The starting design is a 63-residue helical minibinder modelled against peptidyl-tRNA hydrolase from flowering plants (Mesangiospermae). All structures and binding outcomes here are computed, not measured.

Target: MNSFRYPSSNSKKVFVVRQDLKMGAGKIASQCAHAATGMYSELMQSNRYVLRQWELCGQAKIVVTCKNQQEMNKLKDAAESIGLPTFTVADAGRTQVSAGSKTVLAIGPGNKSAVDSVTGKQRLL

Starting binder: SEEALRERFGNDPDALREQLERIRNFREAYENGELDGLSEEQLQAILEIMDQNEDILRRIQAQ

Computed backbone of the complex, before any changes:
Amino acid sequence: MNSFRYPSSNSKKVFVVRQDLKMGAGKIASQCAHAATGMYSELMQSNRYVLRQWELCGQAKIVVTCKNQQEMNKLKDAAESIGLPTFTVADAGRTQVSAGSKTVLAIGPGNKSAVDSVTGKQRLL
Amino acid sequence: SEEALRERFGNDPDALREQLERIRNFREAYENGELDGLSEEQLQAILEIMDQNEDILRRIQAQ
Repeated sequence: MNSFRYPSSNSKKVFVVRQDLKMGAGKIASQCAHAATGMYSELMQSNRYVLRQWELCGQAKIVVTCKNQQEMNKLKDAAESIGLPTFTVADAGRTQVSAGSKTVLAIGPGNKSAVDSVTGKQRLL
Repeated sequence: SEEALRERFGNDPDALREQLERIRNFREAYENGELDGLSEEQLQAILEIMDQNEDILRRIQAQ
């Protein structure tokens, strides 16, 4: 544990992308951007402490995949069960995916080991 | 950490109750074998964090 950096550099954010939707790179990028802005907006309204962690200690964002919606739902439930913030992007259905499809799940910000306990086995995109 | 949990839940009893319910529901899903997509190693790590958080949340609730 190395903590000579202050505030802590232990925060992590992860975006989980559904592999089964077969989104192209540009769509993935836009959906992850929606996830980031949606999470920020959610935290501004609901959780000032976590928003300050986002602002002060923002760490590496990592993009991983999951196989399908069922796996995404399990990851979301696991993250929420240990108190990590989550945000799910629902696509408007304009390109590549049907309307209402859950395309990206944002998890965090949160302690790196807590985030890794949920998403550490997921493949990097 | 306890400080983070107190800040997030200490003045919001509805959110605290909802969080305890999420913990209970996840534990039940684990016991019922409904979490196939997560490895046992992941599940044990998550459960340990949940147990630590639950202890703290119940102390906050009792205040």

In the binder's first helix, Glu7 and Arg8 reach target Tyr49, Asn47 and Gly83. From the second, Gln19, Arg22 and Phe26 meet the target helix spanning Asp77 to Ser81. The third runs from target Lys121 and Val118 across to Ser81 and Ile82, and the loop before it skirts target Lys74. Each step mutates the parent, the best binder so far.

## Step 1: Positions 22 and 37

Arg22Gln with Gly37Asp gives a predicted loss. Helix 2's Arg22 lies against target Glu80, while loop residue Gly37 grazes target Glu71 and Lys74. The variant cannot be placed reliably; lost charge complementarity or a stiffer loop could be responsible.

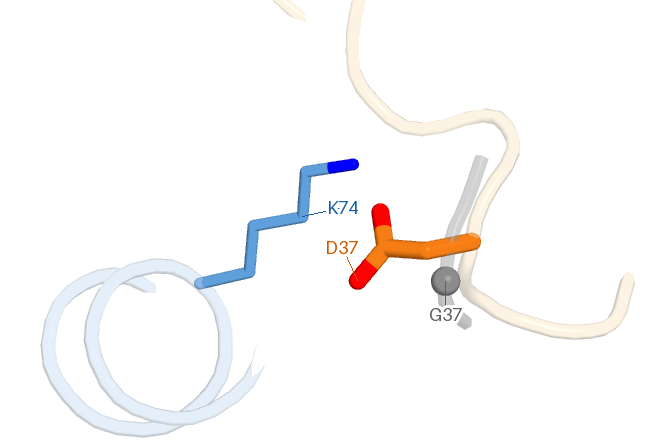
Gly37Asp overlaid on the parent's pose near Lys74, with the old side chain gray, the new orange and target residues blue. Dashes in these pictures mark polar contacts in a single prediction; the text follows the consensus of the predictions, so the two can differ.

## Step 2: Positions 4 and 38

With Ala4Arg and Leu38Phe, computed binding goes down, and the pose becomes uncertain. Ala4, in helix 1, has no consistent target contact. Loop residue Leu38 brushes target Leu75 and Ala78, where a rigid ring may fit poorly.

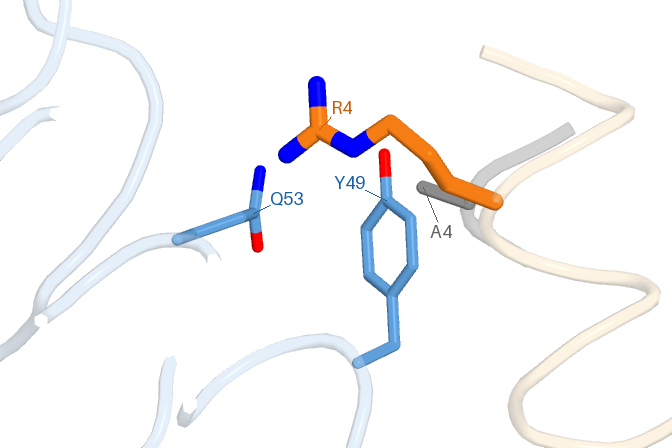
Ala4Arg overlaid on the parent's pose, with target Tyr49 and Gln53.

## Step 3: Positions 23 and 46

Ile23Tyr plus Ile46Ser brings a predicted loss. Helix 2's Ile23 only skims target Ser81, but helix 3's Ile46 rests on target Ser117 and Val118. Serine would remove that hydrophobic cover, although no dependable pose confirms this.

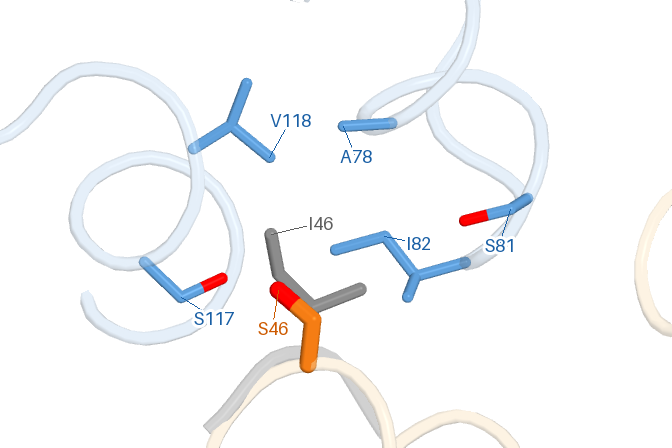
Ile46Ser overlaid on the parent's pose, among target Ala78, Ser81, Ile82, Ser117 and Val118.

## Step 4: Positions 36 and 39

Asp36Gly and Ser39Arg lower computed binding and leave the docking unresolved. These loop positions lightly touch target Lys74 and Lys121, respectively. Removing an acid and adding a base beside lysines is plausibly unfavorable.

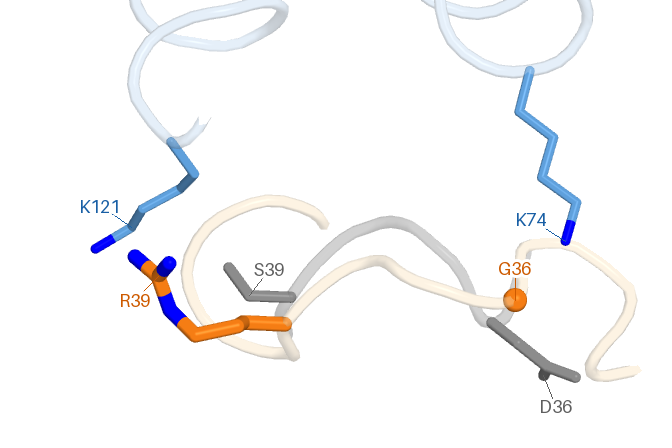
Asp36Gly and Ser39Arg overlaid on the parent's pose, near target Lys74 and Lys121.

## Step 5: Positions 19 and 35

A predicted loss follows Gln19Met with Leu35Ile. Helix 2's Gln19 hydrogen-bonds to the backbone of target Glu80 and Ser81, which methionine's side chain cannot replicate. Loop residue Leu35 grazes target Lys74. The variant's placement is too uncertain to assign blame.

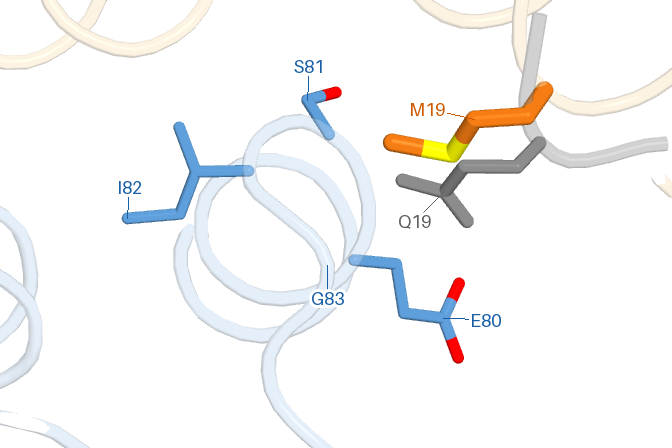
Gln19Met beside target Glu80, Ser81, Ile82 and Gly83.

## Step 6: Positions 8 and 45

Arg8Tyr with Ala45Ser gives a predicted gain. Tyr8 keeps arginine's contact with target Asn47 but drops its hydrogen bond to the target's Gly83 backbone. Position 45, in helix 3, just brushes target Ser117 either way. These contacts do not explain the gain; both mutations are carried forward.

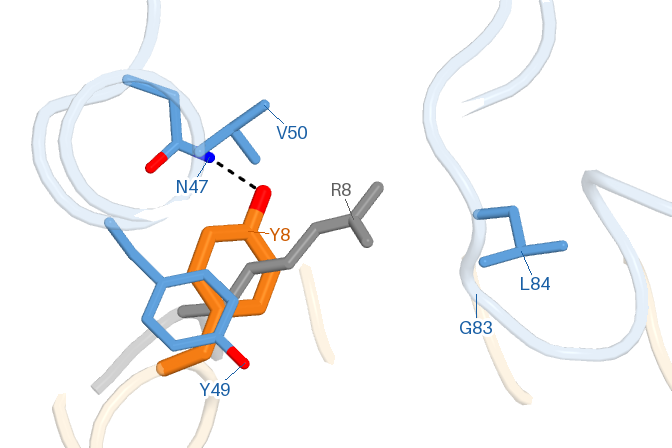
Arg8Tyr among target Asn47, Tyr49, Val50, Gly83 and Leu84.

## Step 7: Positions 34 and 38

Glu34Met and Leu38Asn send computed binding sharply down, with no trustworthy pose. Loop residue Glu34 hardly meets target Lys74, whereas Leu38 now nestles against target Lys74 and Leu75. Polar asparagine probably suits those hydrocarbon surfaces poorly.

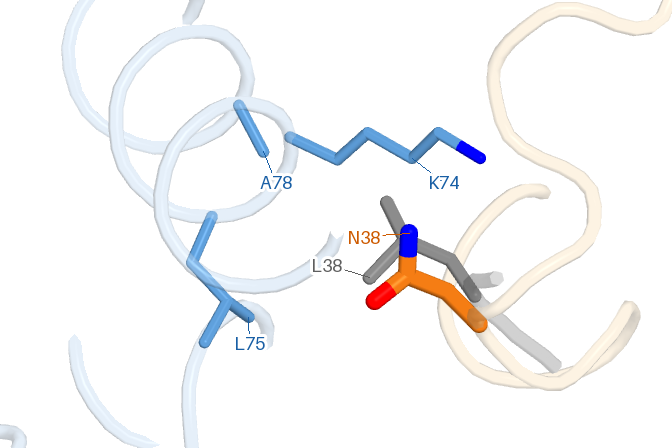
Leu38Asn overlaid on the parent's pose, near target Lys74, Leu75 and Ala78.

## Step 8: Position 39

With Ser39Glu alone, computed binding goes up. Serine only grazes target Lys121; the longer, negatively charged glutamate lies along it and forms a salt bridge. That pairing apparently outweighs binder Gln42 losing contact with the same lysine. Glu39 joins the parent.

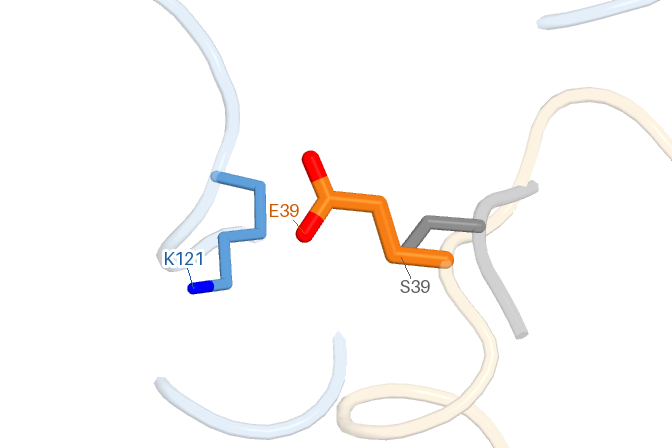
Ser39Glu beside target Lys121.

## Step 9: Positions 8 and 50

Tyr8Arg plus Met50Ala yields a predicted gain, and both are kept. The restored arginine trades contact with target Asn47 for the Gly83 backbone hydrogen bond. In helix 3, Met50 leans on target Ser81, while alanine merely skims Ser81 and Ile82. Either the bond or reduced crowding might help.

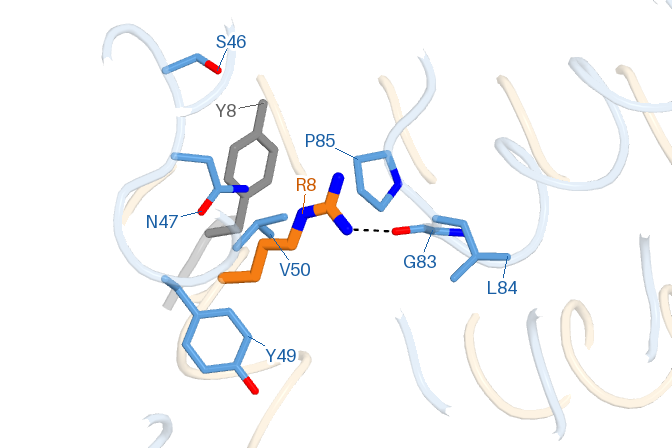
Tyr8Arg with target Ser46, Asn47, Tyr49, Val50, Gly83, Leu84 and Pro85.

## Step 10: Positions 19 and 39

Gln19Met with Glu39Ser produces a predicted loss. Met19 lies against target Ser81, Ile82 and Gly83 but lacks glutamine's backbone hydrogen bonds. Ser39 gives up the bridge to target Lys121, which binder Glu41 and Gln42 engage instead. Binder Glu7 also leaves target Tyr49, and binder Asn53 loses its bond to target Ile82. Undoing step 8 could itself explain the loss.

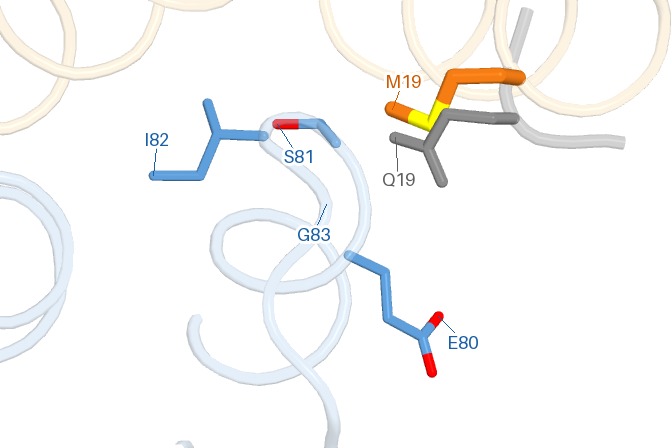
Gln19Met near target Glu80, Ser81, Ile82 and Gly83.

## Step 11: Position 53

Asn53Leu alone causes a large predicted loss, and the model cannot settle on a pose. This helix 3 asparagine hydrogen-bonds to the backbone of target Ile82. Leucine is similar in size but has no polar group, suggesting that the bond is an important anchor.

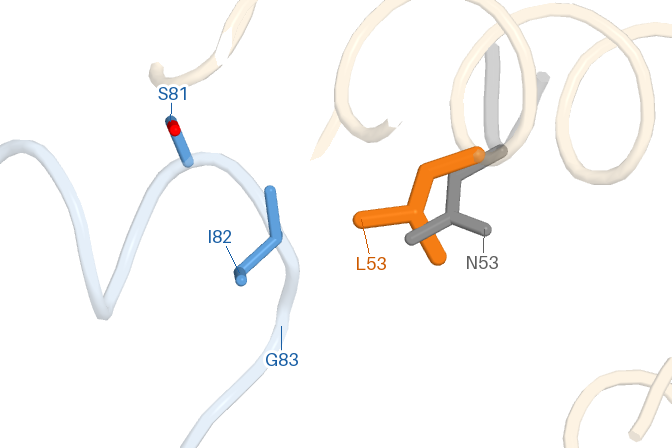
Asn53Leu overlaid on the parent's pose, beside target Ser81, Ile82 and Gly83.

## Step 12: Positions 22 and 35

Computed binding goes down steeply with Arg22Ala and Leu35Ile, leaving the pose in doubt. Alanine is too short to replace arginine against target Glu80. Leu35 now rests on target Lys74, a fit that isoleucine's earlier branching may disturb. Either could matter.

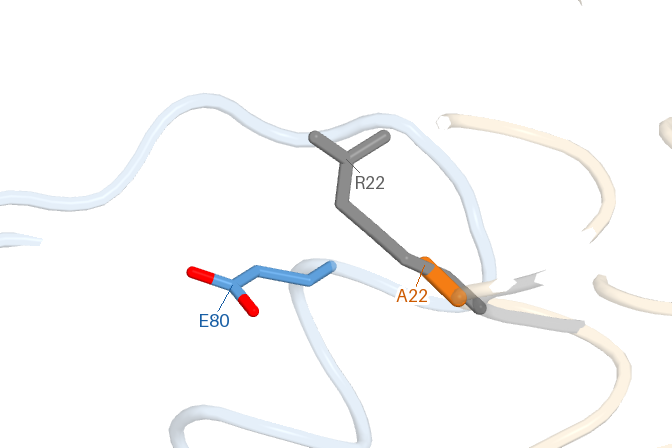
Arg22Ala overlaid on the parent's pose, near target Glu80.

## Step 13: Positions 38 and 42

Leu38Gly with Gln42Met gives a large predicted loss and no credible placement. Glycine removes the side chain covering target Lys74 and Leu75. In helix 3, methionine removes Gln42's amide, the likely source of its hydrogen bond to the target's Val118 backbone.

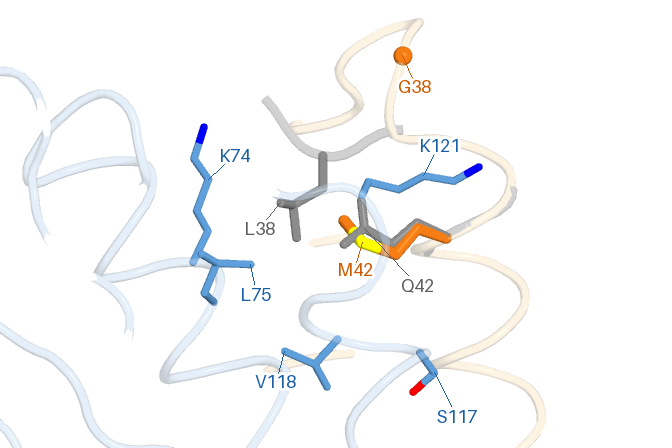
Gln42Met and Leu38Gly overlaid on the parent's pose, with target Lys74, Leu75, Ser117, Val118 and Lys121.

## Step 14: Positions 7 and 35

Glu7Val and Leu35Tyr raise computed binding. Valine, like glutamate, sits against target Tyr49. Tyr35 retains contact with target Lys74 and extends to Asp77, hydrogen-bonding to it. A ring tipped with a hydroxyl suits this lysine and aspartate pair, though neither mutation is tested alone. Both enter the parent.

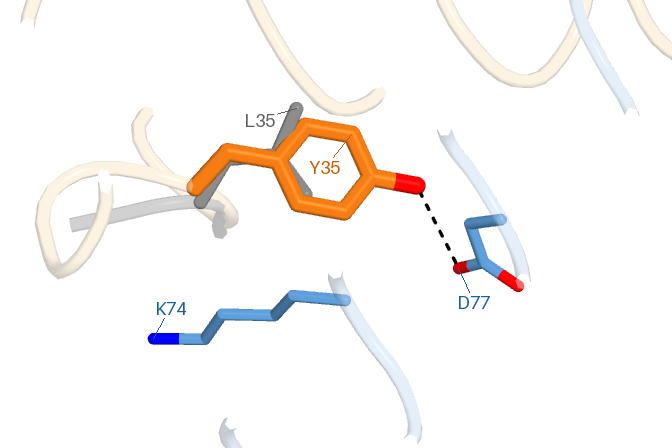
Leu35Tyr beside target Lys74 and Asp77.

## Step 15: Positions 38 and 39

Leu38Asn plus Glu39Tyr brings a large predicted loss, with unreliable docking. Asparagine shortens the side chain resting on target Lys74, and uncharged tyrosine cannot form the salt bridge to target Lys121. Both loop contacts are probably weakened.

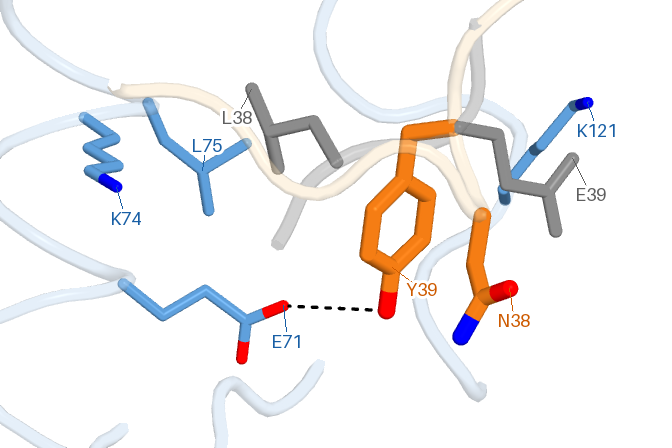
Glu39Tyr and Leu38Asn overlaid on the parent's pose, with target Glu71, Lys74, Leu75 and Lys121.

## Step 16: Positions 35 and 39

With Tyr35Glu and Glu39Gln, computed binding goes far down. The binder adopts a different pose: position 35 leaves target Lys74 and Asp77 for a salt bridge with target Arg52, and Gln39 finds no lasting partner. The new bridge apparently cannot compensate for the old contacts.

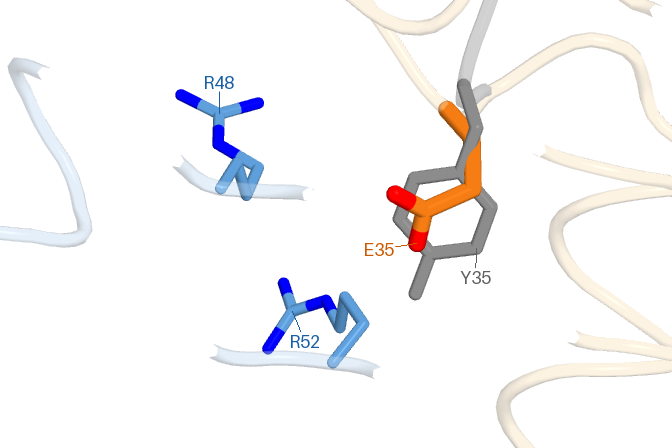
Tyr35Glu near target Arg48 and Arg52, with the parent laid onto the new pose.

## Step 17: Positions 38 and 50

A large predicted loss accompanies Leu38Ser and Ala50Gln. Serine offers target Lys74 little hydrocarbon, and glutamine adds bulk where alanine skims target Ser81 and Ile82. With the pose undetermined, both explanations remain tentative.

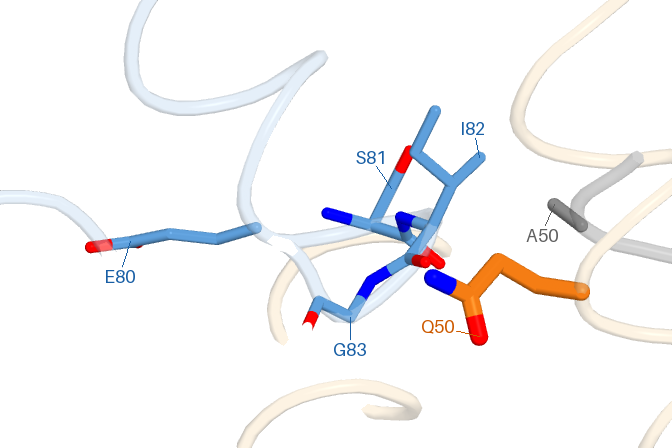
Ala50Gln overlaid on the parent's pose, near target Glu80, Ser81, Ile82 and Gly83.

## Step 18: Positions 7 and 34

Val7Thr with Glu34Ala leaves computed binding essentially unchanged. Threonine, shaped like valine, keeps the contact with target Tyr49, and position 34 remains marginal to target Lys74. The parent is retained.

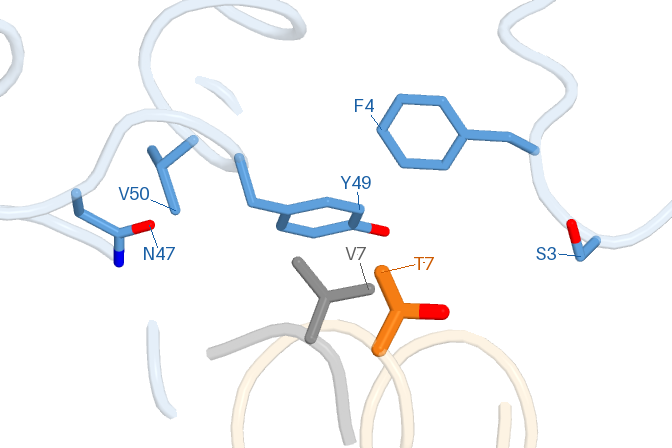
Val7Thr with target Ser3, Phe4, Asn47, Tyr49 and Val50.

## What the predictions favor

The best design comes from step 14. It carries Glu7Val, Leu35Tyr, Ser39Glu, Ala45Ser and Met50Ala, with a confidently modelled interface and a large predicted gain over the start.

Final binder: SEEALRVRFGNDPDALREQLERIRNFREAYENGEYDGLEEEQLQSILEIADQNEDILRRIQAQ

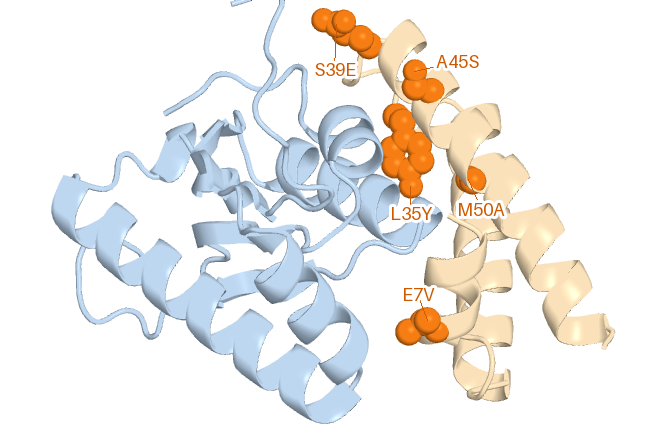
The final complex, with the target pale blue, the binder pale orange and side chains differing from the start as orange spheres.

The predictions favor a hydrophobic center: binder Phe26, Ile46 and Ile49 together cover target Ala78, Ser81, Ile82 and Val118. Around it, binder Gln19, Gln42, Asn53 and Arg8 hydrogen-bond to the target's backbone, and Arg22 meets target Glu80. In the loop, they favor an acid at 39 for target Lys121, with Tyr35 reaching target Asp77 and sharing Lys74 with Leu38. Alanine suffices at binder position 50, while 7 and 34 appear tolerant.

Only Glu39 and Asn53 are tested singly, so they have the firmest support. The predictions argue against swapping the backbone-binding amides for hydrophobic residues, removing the negative charge at 39, shortening Arg22, or replacing Leu38 or Ile46 with small or polar side chains.